# Editing a Minibinder Against a MarR-Type HTH Domain Protein

The target is an HTH marR-type domain-containing protein.

Target sequence: MSEEREPIEVWRAMVETWKVWKKGVDKNLERINLGSTEYSILRYLTEEGSMPMVQMANNIMVTQGWITGLIDSMEGRKLVERTRSRDDRRVIELNITKEGSKVFERAKKVHLEYIENCIKHMDDETVNSTVKLLKDLRTNVENAEMPEIKLE

Starting binder sequence: GIEAVIDYAIKEWPDDFEYLKKRYGEKNAREGFKSALIKAFGEDFDFDSVDAESLFSDPGNRESFSFYLSNVTQ

Computed backbone of the complex, before any changes:
């Protein structure tokens, strides 16, 4: 076992980096009058297509009460619209509009430029190694078993 | 109840509340805090039986709430 290895510091570094980076992402998107959650909704609708309101709430990990108010706001800005499902008219489907797609494409560029600026001093080898490291870690975490409480 | 816990959480996370309030209005900002509470503690959690200060004195409870609040504030 490496004496320099401090597993908890990996966890702490990831959490701290995420918190700082998220604040920067949020501030950057606010400059174009878009919340990060609104960005995520537009991204999901662009990449995955129309979906039920309940599915979007689950994707974002918020309550339906919260997302309803958020969607009302986004509809007022003509970014999204609600329609009844042809397969089950009790289901309300959320759709991206042409204006929403236009806003998303602008937001994607603004977001990418910020991310690139954050990592502009990292060479390509470091960027690629970091991505691989994080992807491998994600897989390990997804496959990790919870130890028994009485392990010791 | 849950409204008292929301009031306490707003005092503990005022910057997040002001962000939501400015963007979505006070009613929706409160709904966002409510969302984070429900996600952190569960739909069936009995908010009537708890003291908000005691609830948030637990670092684990604070971290869980903060995580779900980040899904609201981004």

Every structure and every binding result described here was computed; none was measured in a laboratory.

## Trial 1: Y to F at 24, E to R at 31, Q to N at 74

Three substitutions went into the starting design together. On helix 2 of the binder, Y24 hydrogen-bonded to the target's E38 and packed against its W66 and L70. On helix 3, E31 made only slight contact with the target's G65 and W66. Near the end of the chain, Q74 lay against the target's K22 and S36. The first substitution removed a hydroxyl but kept the ring, the second reversed a charge, and the third shortened a polar side chain.

Computed binding went down, and the starting design remained the incumbent. The model could not place the variant reliably, so its new contacts are unknown. With three changes made at once, the loss cannot be assigned to any one of them.

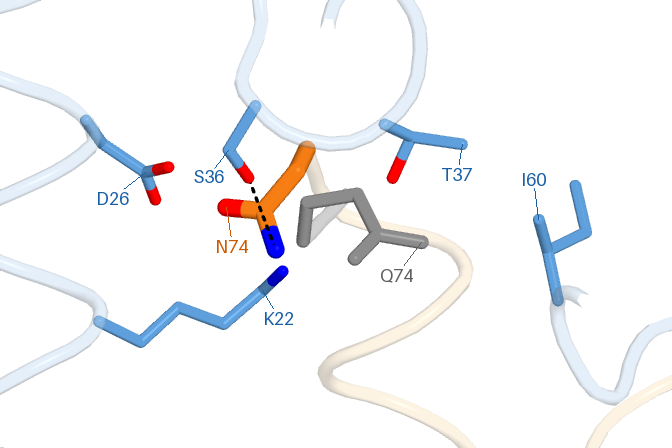
Q to N at position 74, with the old side chain in gray, the new one in orange and target residues, including K22 and S36, in blue. The close-ups each come from a single predicted structure, whose polar contacts are dashed; the text goes by what most predictions agree on, which may be fewer bonds.

## Trial 2: N to Q at 28, S to D at 35, K to N at 39

All three positions are on binder helix 3. N28 lightly touched the target's W66 and G69. The side chain of S35 hydrogen-bonded to the backbone of the target's T63 and packed against T63 and W66. K39 lay along the target loop formed by M61, V62 and T63.

The combination was expected to hurt binding, and the incumbent stayed in place. No dependable pose emerged. One possible contributor was the shorter side chain at 39, which offered less surface to the loop, but the trial did not separate the three effects.

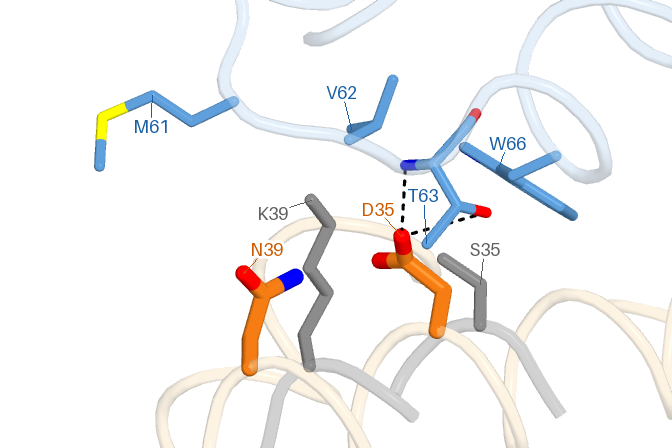
S to D at position 35 and K to N at position 39, near target residues M61, V62, T63 and W66.

## Trial 3: K to Y at 39, Q to R at 74

Both substitutions were made in the starting design. K39 packed against the target's M61, V62 and T63, while Q74 packed against its K22 and S36.

This time computed binding went up, and the double variant became the incumbent. Y39 kept the packing on all three loop residues, and its side chain added a hydrogen bond to the backbone of V62. R74 packed against the target's D26, and its own backbone hydrogen-bonded to S36 and T37. Elsewhere, the binder's E63 gained a salt bridge with the target's K19, while R23 lost its hydrogen bond to the backbone of N33. Tyrosine's mix of aromatic surface and a polar hydroxyl probably suited the loop, though the gain belongs to the pair.

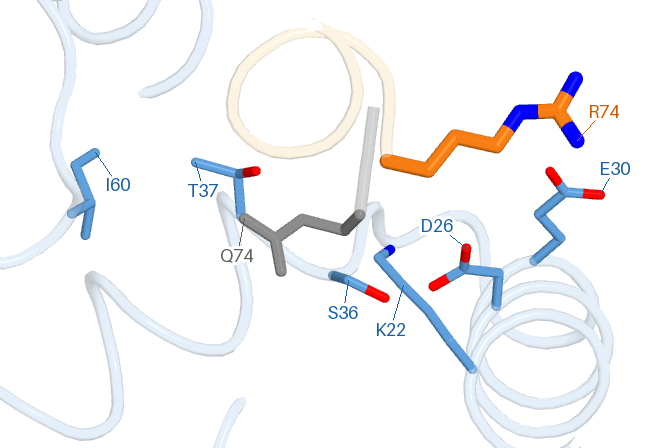
Q to R at position 74, near target residues including K22, D26, S36 and T37.

## Trial 4: Y to V at 24

This single substitution replaced an aromatic residue with a small aliphatic one. In the incumbent, Y24 hydrogen-bonded to the target's E38 and packed against W66, L70 and S73.

Predicted binding fell, so Y24 was kept. V24 still packed against W66 but lost its other contacts. The likely reason is size: valine has too little surface to replace the tyrosine ring.

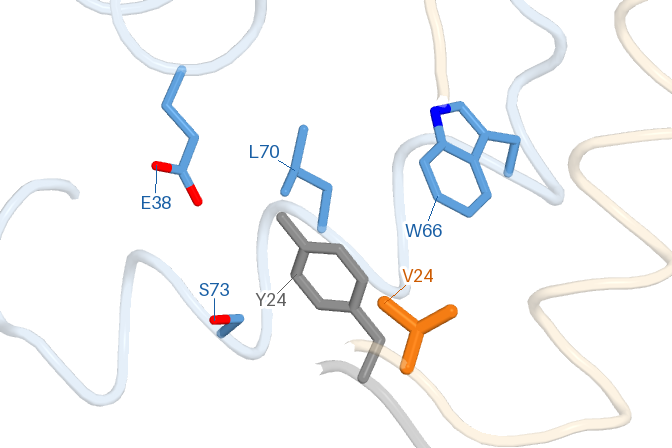
Y to V at position 24, near target residues E38, W66, L70 and S73.

## Trial 5: Y to N at 39

Here Y39 was tested alone. It packed against the target's M61, V62 and T63, and its side chain hydrogen-bonded to the backbone of V62.

The substitution is expected to hurt, and the incumbent was unchanged. The variant's pose was too uncertain to read contacts from. Asparagine is polar but small and has no ring, so lost packing surface is a reasonable inference.

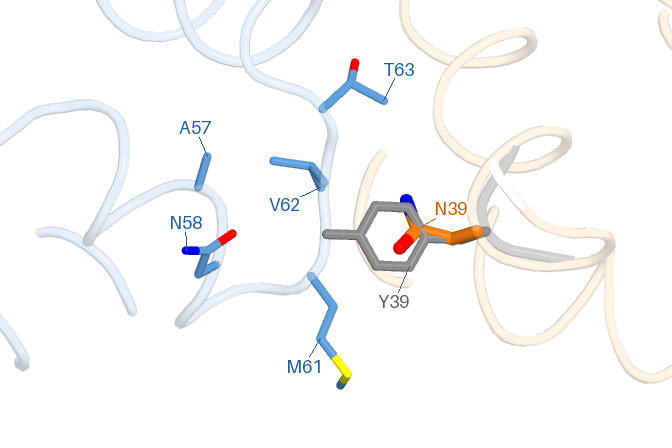
Y to N at position 39, near target residues including M61, V62 and T63.

## Trial 6: E to Q at 31, Y to I at 39

The first substitution neutralized E31, which brushed the target's G65 and W66. The second put a greasy, non-aromatic side chain where Y39 met M61, V62 and T63.

Computed binding again went down, and neither change was carried forward. The interface was not modelled with confidence. Isoleucine cannot form the side-chain hydrogen bond that Y39 made to V62, which may have contributed, but E31 changed at the same time.

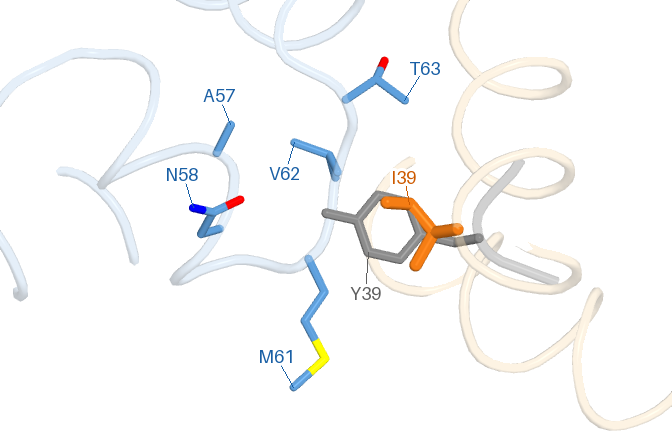
Y to I at position 39, near target residues including M61, V62 and T63.

## Trial 7: Y to D at 24, Y to W at 39, N to Y at 71

Y24 touched the target's E38, W66, L70 and S73, and Y39 held the loop from M61 to T63. On binder helix 5, the backbone of N71 hydrogen-bonded to the target's T37, and its side chain bonded to the backbone of I60. The substitutions introduced an acid at 24, a larger aromatic at 39 and a bulky ring at 71.

The predicted loss was large, and the incumbent survived. No trustworthy arrangement was found. An acid at 24 would probably be unwelcome near the target's E38, which is also negative, but the trial cannot show how much each change cost.

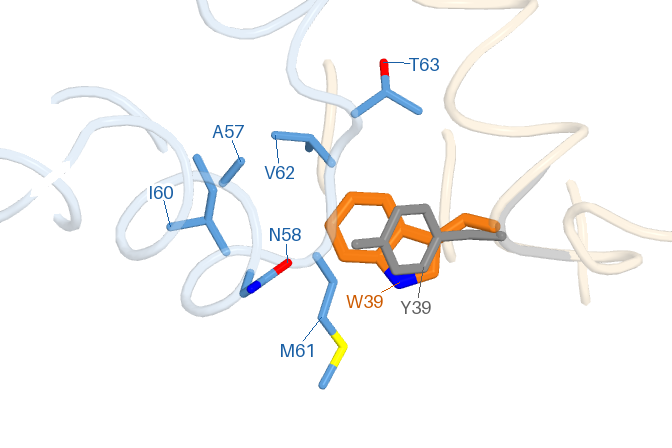
Y to W at position 39, with the variant laid onto the earlier design's pose near target residues including M61, V62 and T63.

## Trial 8: S to G at 35, V to I at 72

S35 hydrogen-bonded through its side chain to the backbone of the target's T63 and packed against the same residue. V72, in the binder's final loop, packed against the target's W66. Glycine removed one side chain; isoleucine slightly enlarged the other.

Computed binding dropped by a wide margin, and both original residues stayed. The pose was again unreliable. Glycine has no side chain with which to make the T63 bond, a plausible part of the loss, although the effect of V72 was not isolated.

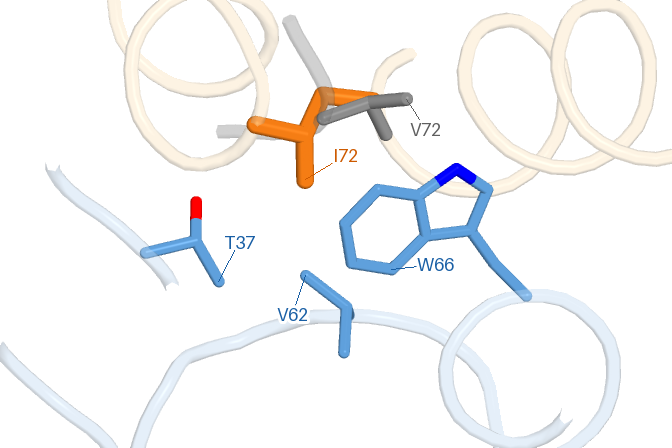
V to I at position 72, near target residues T37, V62 and W66.

## Trial 9: R to E at 74

This substitution reversed the charge at 74. R74 packed against the target's D26, and its backbone hydrogen-bonded to S36 and T37.

Binding was predicted to weaken, leaving R74 in the incumbent. E74 kept backbone bonds to S36 and T37 and packed against D26 and S36, but it placed one negative charge near another at D26. That repulsion is the likely problem. The salt bridge between the binder's E63 and the target's K19 also disappeared.

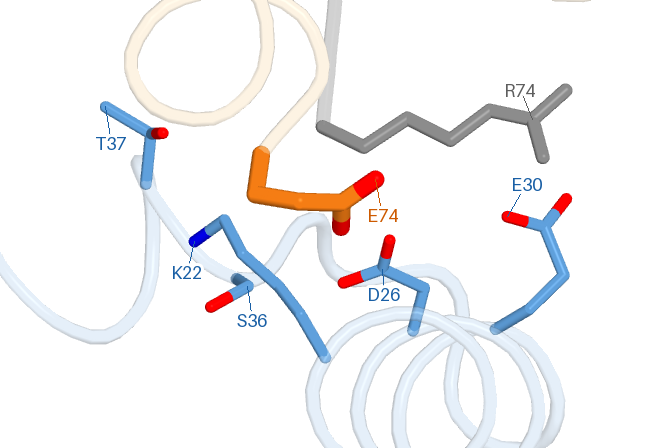
R to E at position 74, near target residues including D26, S36 and T37.

## Trial 10: T to S at 73

T73, in the final loop, had no steady contact with the target. Serine kept the hydroxyl and dropped a methyl group.

The change is expected to help, and S73 entered the incumbent. S73 came only marginally near the target's K22, while the binder's R23 regained its side-chain hydrogen bond to the backbone of N33. These small differences do not clearly explain the gain.

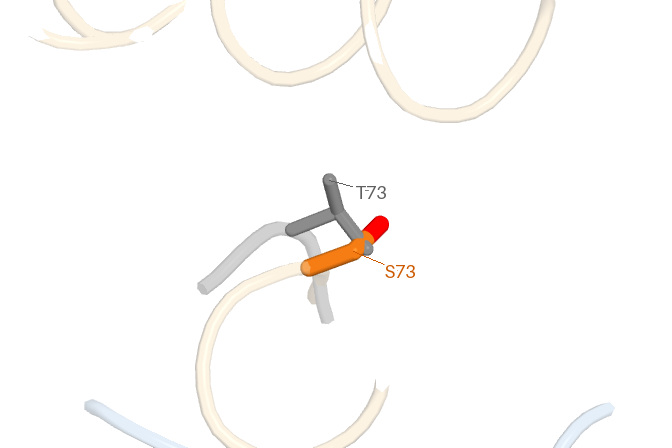
T to S at position 73, where no target residue is close enough to be drawn.

## Trial 11: S to A at 66

S66, on binder helix 5, made no steady contact with the target. Alanine removed its hydroxyl.

Computed binding was essentially unchanged, and S66 stayed. A66 made no steady contact either, consistent with a position away from the interface.

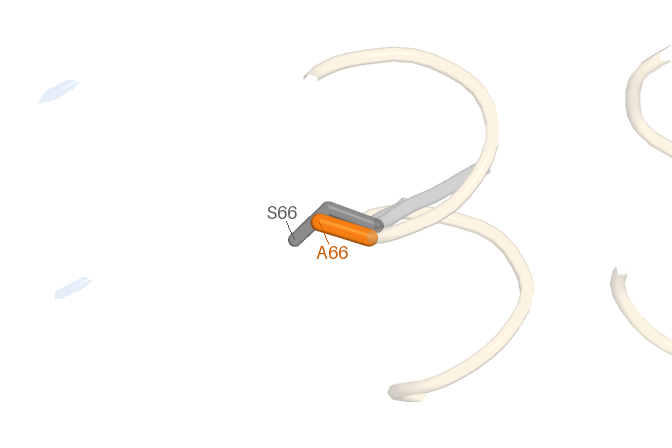
S to A at position 66, where no target residue is close enough to be drawn.

## Trial 12: R to E at 74, beside S73

The charge reversal from trial 9 was repeated in the incumbent that now carried S73. R74 again packed against the target's D26 and made backbone hydrogen bonds to S36 and T37.

Predicted binding went down once more, and R74 remained. E74 still packed against D26, but the backbone bonds were gone. Repulsion between the two acids again offers a simple explanation.

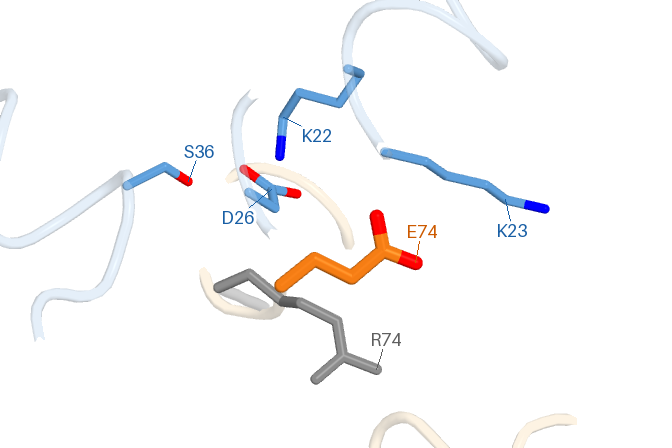
R to E at position 74 in the S73 design, near target residues including K22, D26 and S36.

## Trial 13: R to L at 23, Y to F at 24, S to D at 57

R23 formed a salt bridge with the target's E38 and hydrogen-bonded to the backbone of N33, but it also sat near the like-charged R77. Y24 hydrogen-bonded to E38 and packed against W66, L70 and S73. S57, on binder helix 4, had no steady target contact.

Together, the substitutions raised computed binding, and all three joined the incumbent. L23 and D57 made no steady contact, while F24 kept its packing on W66 and L70. R74 shifted its contacts, losing D26 and S36 but gaining hydrogen bonds to N33 and a backbone bond to E38. Relief of the repulsion between R23 and R77 may have helped, but no single change can claim the gain.

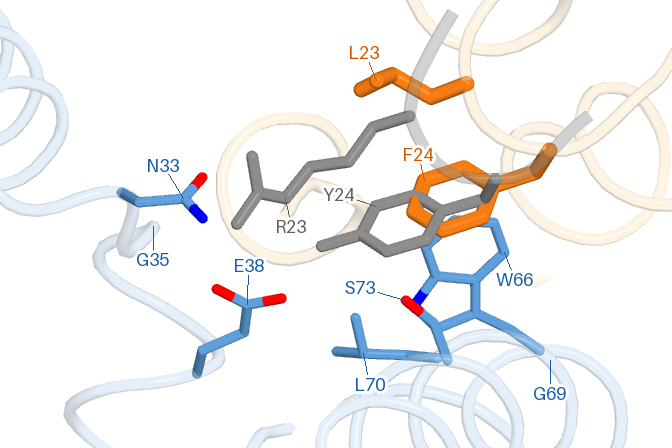
Y to F at position 24 and R to L at position 23, near target residues including N33, E38, W66 and L70.

## Trial 14: D to K at 16

D16, on binder helix 2, had no steady contact with the target. Lysine reversed its charge.

Computed binding went up, making the K16 design the incumbent. K16 made no steady contact either, so the modelled interface does not explain the improvement.

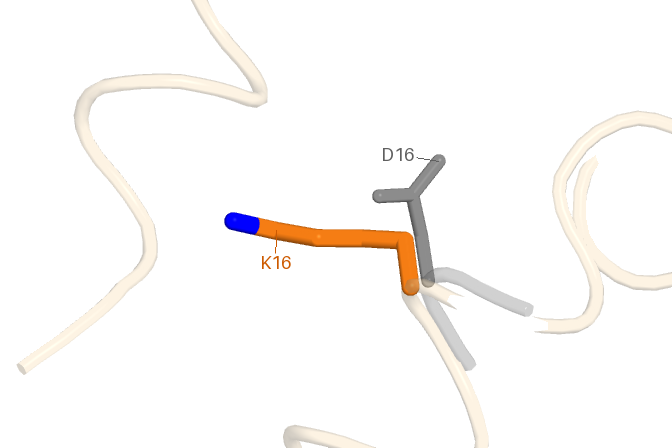
D to K at position 16, where no target residue is close enough to be drawn.

## Trial 15: S to W at 70

S70, on binder helix 5, packed against the target's W18. The substitution replaced a small polar residue with a very large aromatic one.

It is expected to hurt, so S70 stayed. W70 packed against both W18 and K22, and some neighboring contacts were gained, yet N71 lost its backbone hydrogen bond to T37. The bulk of tryptophan may have disturbed this part of the interface. Extra contact did not bring better predicted binding.

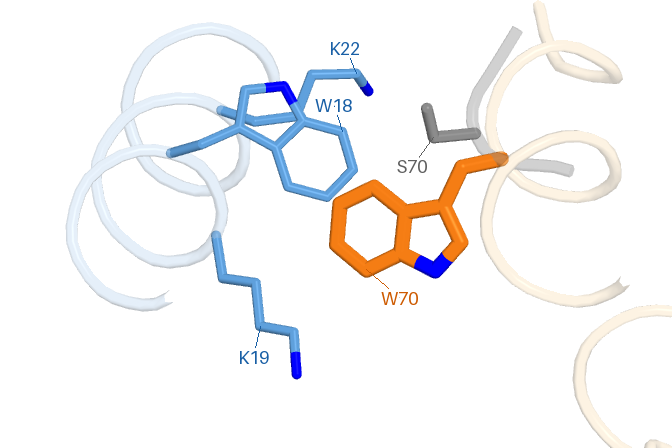
S to W at position 70, near target residues W18, K19 and K22.

## Trial 16: F to Y at 67

F67, also on helix 5, packed against the target's W18. Tyrosine kept the ring and added a hydroxyl.

The model saw no meaningful difference, and F67 was retained. Y67 gave up the W18 packing for a faint contact with M61. Why this shift cost nothing is not evident from the contacts.

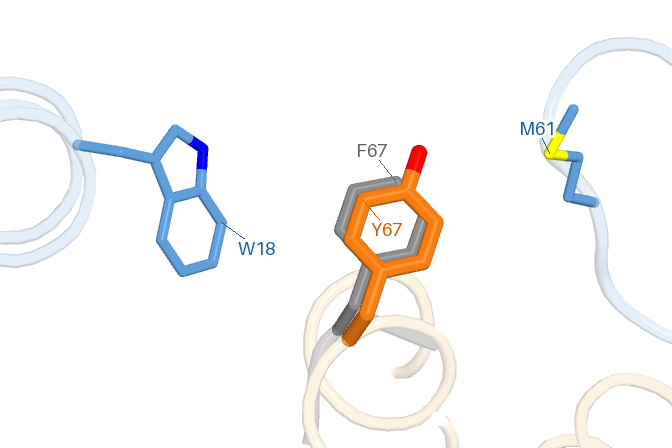
F to Y at position 67, near target residues W18 and M61.

## The best design

The overall best was the incumbent from trial 14, carrying K16, L23, F24, Y39, D57, S73 and R74. Its computed binding was far better than that of the starting design.

Final binder sequence: GIEAVIDYAIKEWPDKFEYLKKLFGEKNAREGFKSALIYAFGEDFDFDSVDAESLFDDPGNRESFSFYLSNVSR

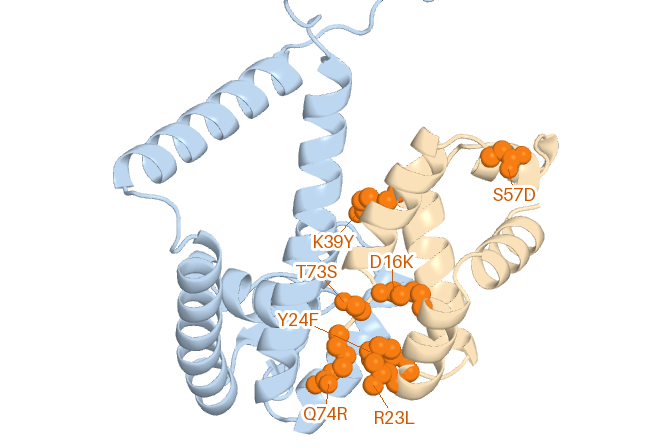
The whole final complex, with the target in pale blue, the binder in pale orange and the side chains that differ from the start as orange spheres.

## What this target wants from a binder

The predictions favor tyrosine at binder position 39, where it packs against the target's M61 and V62 and hydrogen-bonds to the backbone of V62. Asparagine lowered predicted binding there on its own; isoleucine and tryptophan did so only alongside other changes. Position 24 favors an aromatic ring against the target's L70 and its surroundings. Valine alone was worse, while phenylalanine was accepted in a successful combination, despite appearing in an unsuccessful one earlier.

At 35, a small side chain with a hydroxyl suits the backbone of T63. Aspartate and glycine both appeared in losing combinations, so the case for serine is suggestive. Position 74 favors arginine, which in the final model forms a salt bridge with the target's E38; glutamate was worse in both tests and is best avoided near D26 and E38. Position 70 favors a small residue over tryptophan.

N71 and V72 also contact the target in the final model, through T37 and I60 and through W66 respectively. Their replacements were tested only in company, so keeping them is the cautious choice. Position 67 tolerated either phenylalanine or tyrosine. Finally, the gains at 16 and 73 are worth keeping, but their contacts offer no clear rule to carry to another design.